Q: The target is a 2-oxoacid:acceptor oxidoreductase family protein from a Thermoplasmatota archaeon, possibly just one domain of it.

Target sequence: MRKEIRFSGFGGQGVILMGHIFGEAAVLDGKDATLTKSYGPEARGGACSTDIIISDDRVHYPQVRDPDVLVSMSQEALETYIPALGEEGTLMIDTGLVETSREGSVGRPAAEIATEDIGIKQVANIVMLGYFTAITEFVTKDSMKEAVEKLVPEGTEEKNLEAFDLGYEKGEEDR

Starting minibinder: MDEPLRRAFETATDHREQIAIARLLRGFDRDKVRLSVLRRTDDYIIVEGEVDYDDGVLVVVLFFRLN

This is the structural model for those sequences.
């Protein structure tokens, strides 16, 4: 199994942390992973991406070329990265921040959920990551939660795990 | 080979670490790569390489099982 994922959003939405959590969770789950991020022209204007490849085998080429999943947490990120998403790729969005005409897209209003249900806007990335985990099932819930706990800022573990669980629950409802 | 990357390769004591670093080198110009180890456990290693280019930075992070 090999999957290519692009997490994308605006700077400050924790997109890079999402990628690190997912990559570490993959290795905890007995897979290899490669993360790439670029600060070239597309990323300079506020749009940011983190590209992850996970595989049961060694990853020989670290660049995402045809994402299986594009996660977009801002409208600018969607517009920047949607051209590279093939017709069979899954688009996953924060539905409170992002509008799309693409059929078959999935998502929840992760930023709204973070603010209104958890009380901390900054955990929207982890809400989305929980949703992503439930929808894709690329990595186990337990490994993802272990990686969340390891990688989120010290003292924020409980709220980030709550955010993950809520996003995961929403993904289970939509699966 | 960039001197920090060479030092990391030369001090790696596990064959799997050396393979992870070698894969990073093959993907990039060796003179432009900055290497660091982000996490090392008994079971896996996480290695980051940074590469400068004309108007940006490319970062590659490799998550490798050691078992």
């Amino acid at each position: 199994m090999r999957k290519e994922i692009r997490f994308s959003g605006f700077g400050g939405q924790g997109v890079i942390l999402m990628g690190h959590i997912f990559g570490e969770a993959a290795v905890l789950d007995g897979k290899d992973a490669t993360l790439t991020k670029s600060y070239g022209p597309e990323a300079r204007g506020g749009a940011c991406s983190t590209d992850i490849i996970i595989s049961d085998d060694r990853v020989h080429y670290p660049q995402v070329r045809d994402p299986d999943v594009l996660v977009s947490m801002s409208q600018e990120a969607l517009e920047t990265y949607i051209p590279a998403l093939g017709e069979e790729g899954t688009l996953m969005i924060d539905t409170g921040l992002v509008e799309t005409s693409r059929e078959g897209s999935v998502g929840r209003p992760a930023a709204e959920i973070a603010t209104e249900d958890i009380g901390i806007k900054q955990v929207a990335n982890i809400v989305m990551l929980g949703y992503f985990t439930a929808i894709t099932e690329f990595v186990t819930k337990d490994s993802m939660k272990e990686a969340v706990e390891k990688l989120v800022p010290e003292g924020t573990e409980e709220k980030n795990l709550e955010a993950f669980d809520l996003g995961y629950e929403k993904g289970e409802e939509d699966r | 080979m960039d001197e920090p990357l060479r030092r990391a390769f030369e001090t790696a004591t596990d064959h799997r670490e050396q393979i992870a670093i070698a894969r990073l080198l093959r993907g990039f110009d060796r003179d432009k790569v900055r290497l660091s180890v982000l996490r090392r456990t008994d079971d896996y290693i996480i290695v980051e390489g940074e590469v400068d280019y004309d108007d940006g930075v490319l970062v590659v992070v490799l998550f490798f099982r050691l078992n």

How does the binder sit?

A: All structures and binding effects described here are computed, not measured. The binder's third strand pairs with a target strand, with backbone hydrogen bonds from Val57, Val59, Val61 and Phe63 to target Tyr39, Lys37, Leu35 and Ala33, respectively. Binder Arg39, Tyr44 and Ile46 gather around Glu24 on a target helix.

Q: The first step puts alanine in place of Val60 and tyrosine in place of Arg65. On that third strand, the valine packs against target Thr36 and the arginine forms a salt bridge with target Asp32. What happens?

A: The pair is expected to reduce affinity, so the start remains the working design. Ala60 only grazes the target, while Tyr65 loses the salt bridge and the hydrogen bonds to the backbone of target Gly30 and Asp56. Either substitution could be responsible.

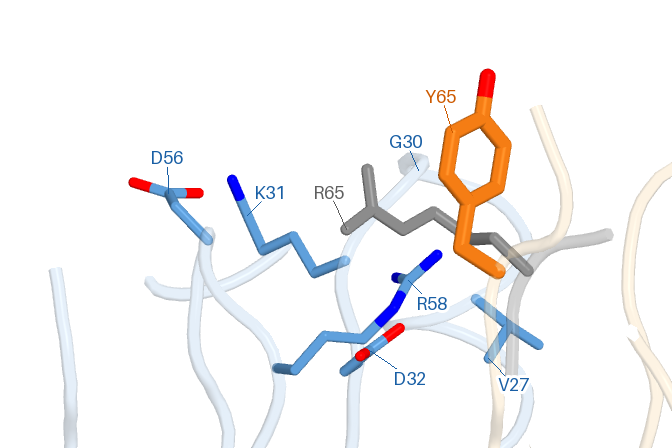
Tyrosine in place of Arg65 near target Gly30, Asp32 and Arg58, with old side chain gray, new orange and target blue. In every panel, a dashed line is a polar contact in that particular model; only those that persist from model to model count as bonds in the text.

Q: What about glutamate in place of Arg23, a helix residue beside the like-charged target Arg58, and threonine in place of Leu62, which rests on target Thr34?

A: Predicted binding holds steady, and neither is kept. Glu23 hydrogen-bonds to target His60, but Thr62 makes little contact, so gain and loss may cancel.

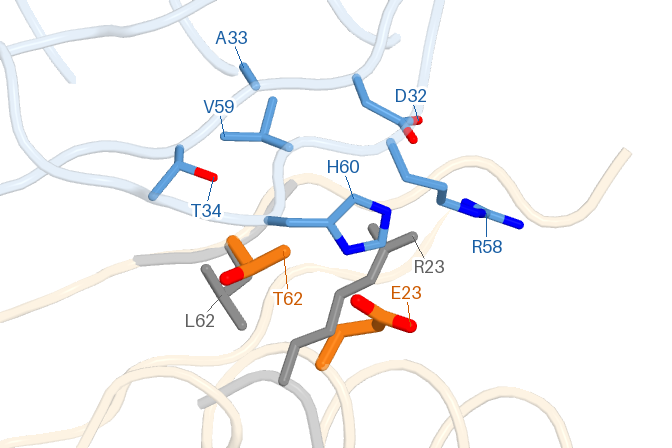
Glutamate in place of Arg23 and threonine in place of Leu62, with target Thr34, Arg58 and His60.

Q: And threonine in place of Val59, which lies against target Lys37 and Tyr39, with isoleucine in place of Val60, by target Thr36?

A: This scores level with the working design and is set aside. Thr59 loses target Tyr39 but keeps its backbone bond, and Ile60 touches only lightly. Both are beta-branched like valine, which probably preserves the strand.

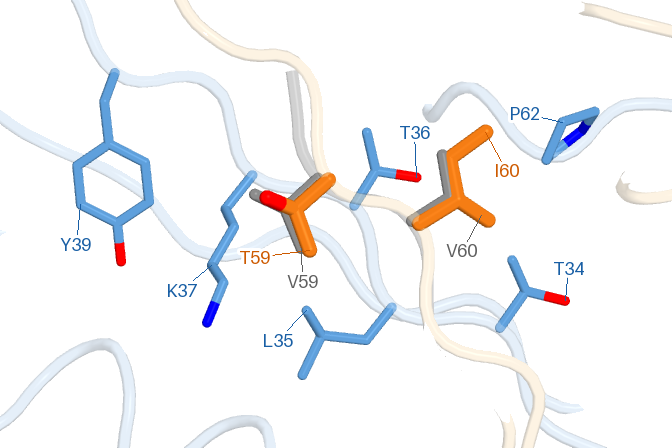
Threonine in place of Val59 and isoleucine in place of Val60, with target Thr36, Lys37 and Tyr39.

Q: Next is valine in place of Glu48, on the second strand without steady target contact, and alanine in place of Val61, which packs on target Leu35.

A: Together they are predicted to diminish binding and are dropped. Val48 stays clear, and Ala61 retains its backbone bond and packing, so the contacts offer no explanation. Alanine's weaker preference for strands may contribute.

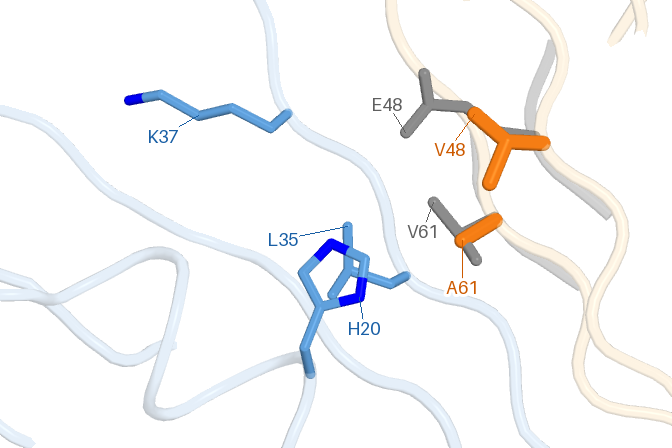
Alanine in place of Val61 and valine in place of Glu48, with target His20, Leu35 and Lys37.

Q: Suppose we put valine in place of Arg23, by target Arg58, and methionine in place of Phe63, whose ring meets target Gly23, Glu24, Ala33 and Leu35?

A: That scores below the working design, which stands. Val23 has no steady contact, and Met63 misses target Glu24. A flexible chain may fill this hollow between helix and strand less well than a ring.

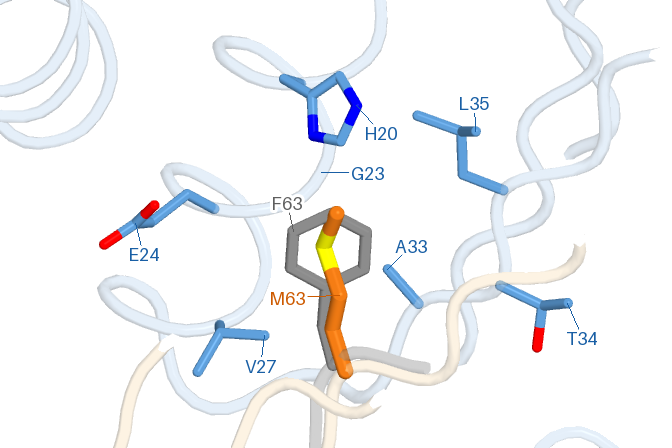
Methionine in place of Phe63, with target Gly23, Glu24, Ala33 and Leu35.

Q: How about leucine in place of Arg23 and glutamine in place of Phe64, on the third strand? Both old residues lean on target Arg58.

A: The change is expected to enhance affinity and becomes the working design. Leu23 has no steady contact, Gln64 lies against target Asp32, and binder Ala22, Leu25 and Arg26 reach target Pro62 or Gln63. The helix seems to settle differently, though neither substitution can be credited alone.

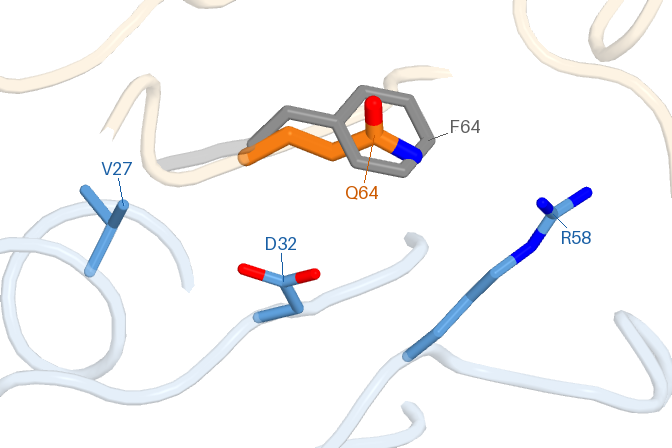
Glutamine in place of Phe64, with target Val27, Asp32 and Arg58.

Q: On the helix, what of methionine in place of Gln18, which brushes target Arg58, and glutamate in place of Ile21, which lacks steady contact?

A: Expected affinity is about the same, so both are left out. Met18 packs on target Arg58 and Glu21 skims target His60, but binder Leu25 and Arg26 lose their contacts, perhaps offsetting this.

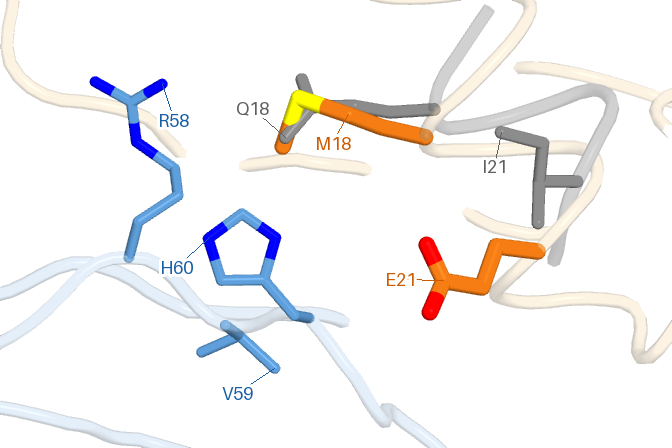
Methionine in place of Gln18 and glutamate in place of Ile21, with target Arg58 and His60.

Q: And methionine in place of Gln18, again at target Arg58, with glutamate in place of Arg7, a helix residue off the interface?

A: No real change in binding is predicted, and neither carries forward. Glu7 stays away, while binder Gln64 leaves target Asp32. Met18 packs on target Arg58 again, apparently to little benefit.

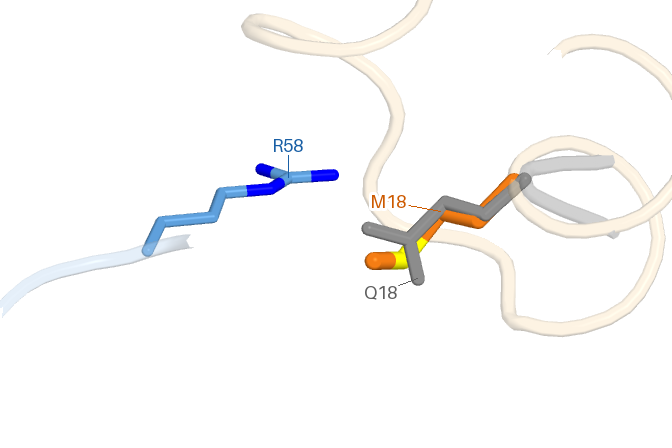
Methionine in place of Gln18, with target Arg58.

Q: Now take alanine in place of Arg16 and glutamate in place of Ile21. Neither helix position touches the target steadily.

A: This is predicted to boost binding greatly, and both join the working design. Neither new residue makes steady contact. Instead, binder His15 hydrogen-bonds to target Thr34 and the backbone of target Val59, while the contacts of binder residues 22, 25 and 26 are shed or rearranged. The effect looks indirect, perhaps a repositioned helix. Glu21 brought no gain alongside Met18, but Ala16 is never tested alone.

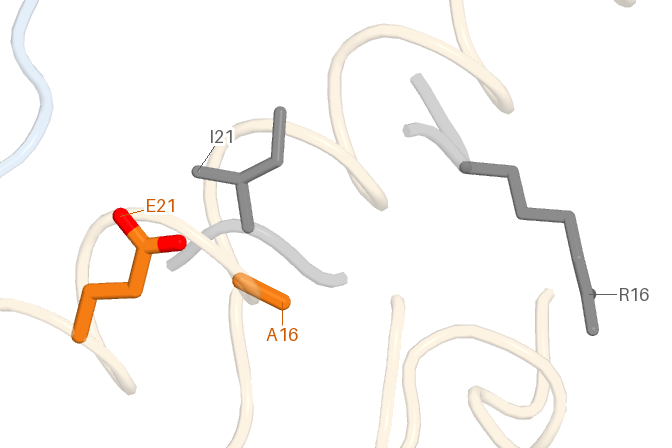
Alanine in place of Arg16 and glutamate in place of Ile21, with the old binder overlaid on the new pose and no target residue near enough to draw.

Q: What follows from leucine in place of Gln64, now against target Arg58, and methionine in place of Arg65, the partner of target Asp32?

A: The variant scores about even and is not adopted. Leu64 still meets target Arg58. Met65 keeps its own backbone bonds and packs on target Val27, Gly30 and Lys31, which may make up for the lost salt bridge.

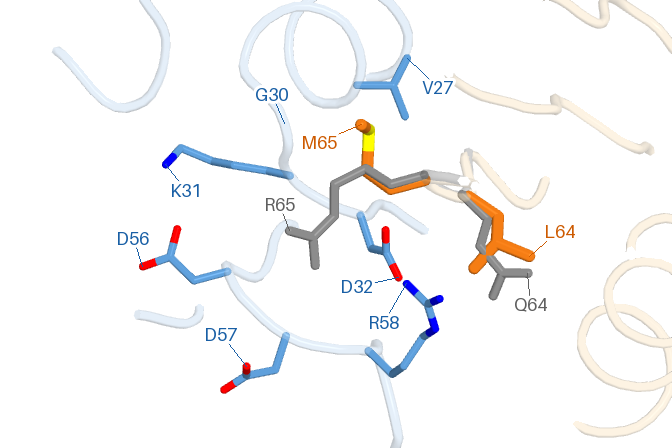
Methionine in place of Arg65 and leucine in place of Gln64, with target Val27, Asp32 and Arg58.

Q: Consider alanine in place of Asp42, in a loop without steady contact, and arginine in place of Gln64, beside target Arg58.

A: These are expected to reduce affinity sharply and are discarded. Ala42 stays clear. Arg64 gains a salt bridge to target Asp32 and hydrogen bonds to target Ala33 and Thr34, yet binder Arg65 loses its backbone bond to target Arg58. The added charge may disturb this corner, or the loop may need its aspartate.

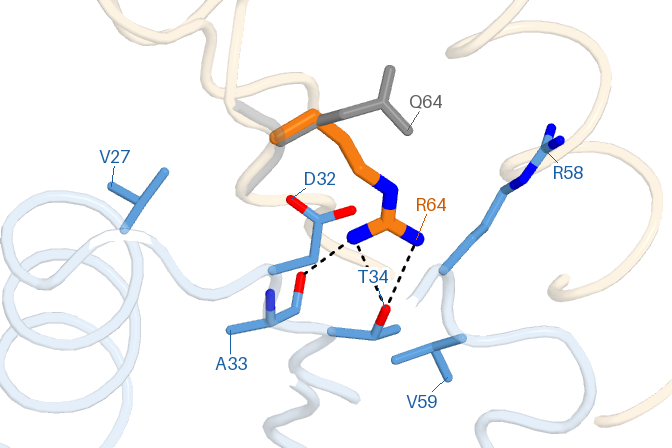
Arginine in place of Gln64, with target Asp32, Thr34 and Arg58.

Q: What about arginine in place of Leu23, which grazes target Gln63, and glutamate in place of Leu24, a loop residue with no steady contact?

A: Predicted affinity hardly moves, and the leucines stay. Glu24 remains off the interface. Arg23 bonds to target Asp51 and Gln63 but nears target Arg6, so repulsion may offset attraction.

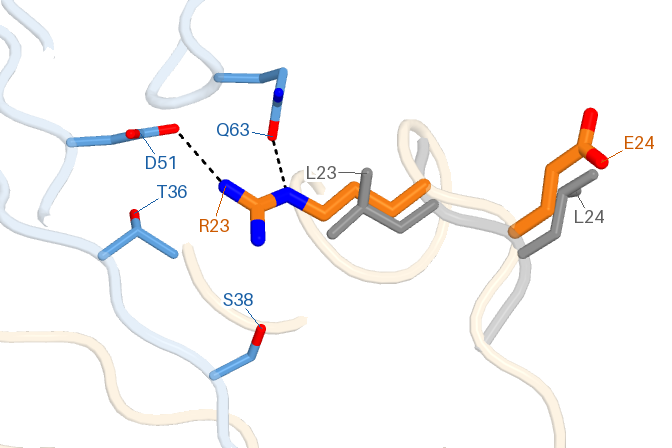
Arginine in place of Leu23 and glutamate in place of Leu24, with target Asp51 and Gln63.

Q: And arginine in place of Gln18, now on target Pro62, with methionine in place of Leu38, a first-strand residue brushing target His20?

A: It scores alongside the working design without replacing it. Arg18 keeps the proline contact and bonds to the backbone of target His60, while Met38 packs on target His20. These additions seem to matter little.

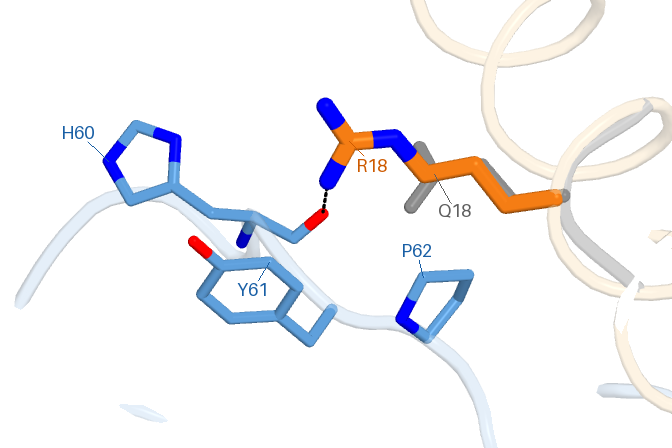
Arginine in place of Gln18, with target His60 and Pro62.

Q: How does lysine in place of Leu23, near target Gln63, fare with leucine in place of Val57, which pairs with target Tyr39?

A: Binding is predicted to be similar, so neither is retained. Lys23 just reaches target Ser38. Leu57 keeps valine's backbone bond and packing, suggesting room for a larger hydrophobic residue.

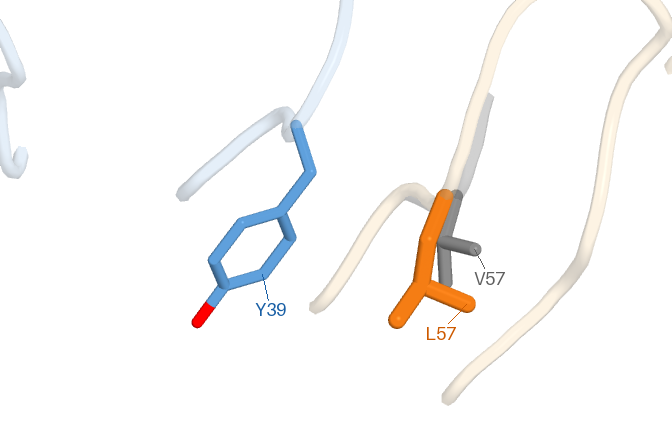
Leucine in place of Val57, with target Tyr39.

Q: Then comes lysine in place of Tyr53, a second-strand residue skimming target Ser38 to Gly40 and Glu42, and isoleucine in place of Val57, against target Tyr39.

A: This scores far below the working design and is rejected. Ile57 preserves valine's contacts, Lys53 only brushes target Ser38, and binder His15 loses its hydrogen bonds. Removing the ring may unsettle the binder, though the substitutions are not separated.

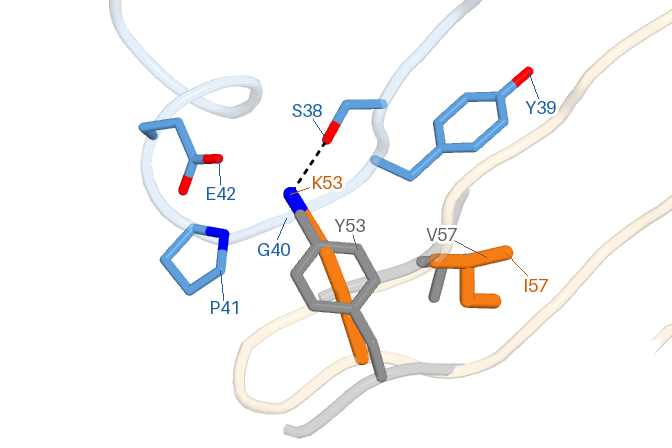
Isoleucine in place of Val57 and lysine in place of Tyr53, with target Ser38, Tyr39 and Glu42.

Q: What of phenylalanine in place of His15, bonded to target Thr34 and Val59, and isoleucine in place of Val60, lightly touching target residues 34 to 36?

A: Affinity is expected to stay much the same, and the working design holds. Phe15 packs on target Thr34, Val59, His60 and Pro62, and Ile60 on target Thr36. Packing may compensate for the histidine's hydrogen bonds.

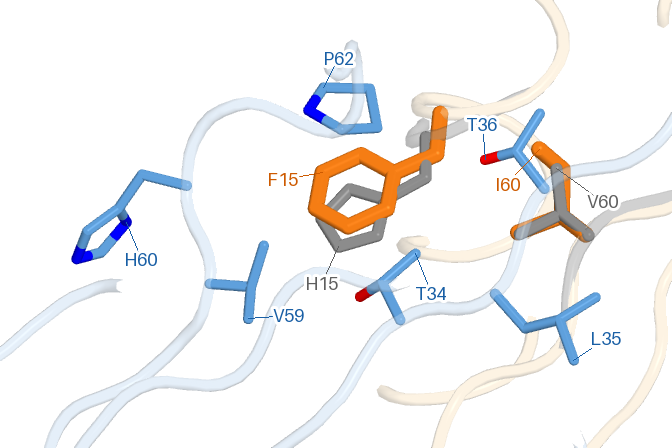
Phenylalanine in place of His15 and isoleucine in place of Val60, with target Thr34, Thr36, Val59 and Pro62.

Q: Which design comes out best?

A: The one carrying Ala16, Glu21, Leu23 and Gln64. It scores far above the start, with a confidently predicted interface.

Final sequence: MDEPLRRAFETATDHAEQIAEALLLRGFDRDKVRLSVLRRTDDYIIVEGEVDYDDGVLVVVLFQRLN

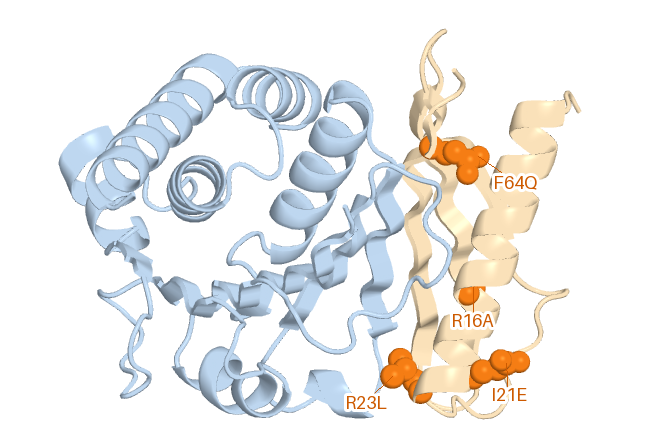
The final complex, target pale blue and binder pale orange, with side chains that differ from the start as orange spheres.

Q: What does this target want from a binder?

A: The predictions favor a strand paired with target residues 33 to 39, with valine or leucine at binder position 57, a beta-branched residue at 59, valine at 61 and phenylalanine at 63. Position 64 accepts glutamine or leucine, and 65 arginine or methionine. Binder Arg39, Tyr44 and Ile46 surround target Glu24, though they are never varied.

On the helix, they favor a ring at binder position 15 against target Thr34, Val59 and Pro62, supported indirectly by Ala16 with Glu21, while 18 and 23 are tolerant. They disfavor binder variants containing Ala60, Ala61, Met63 or Tyr65, and especially Arg64 with Ala42 or Lys53 with Ile57, although every such verdict rests on paired substitutions.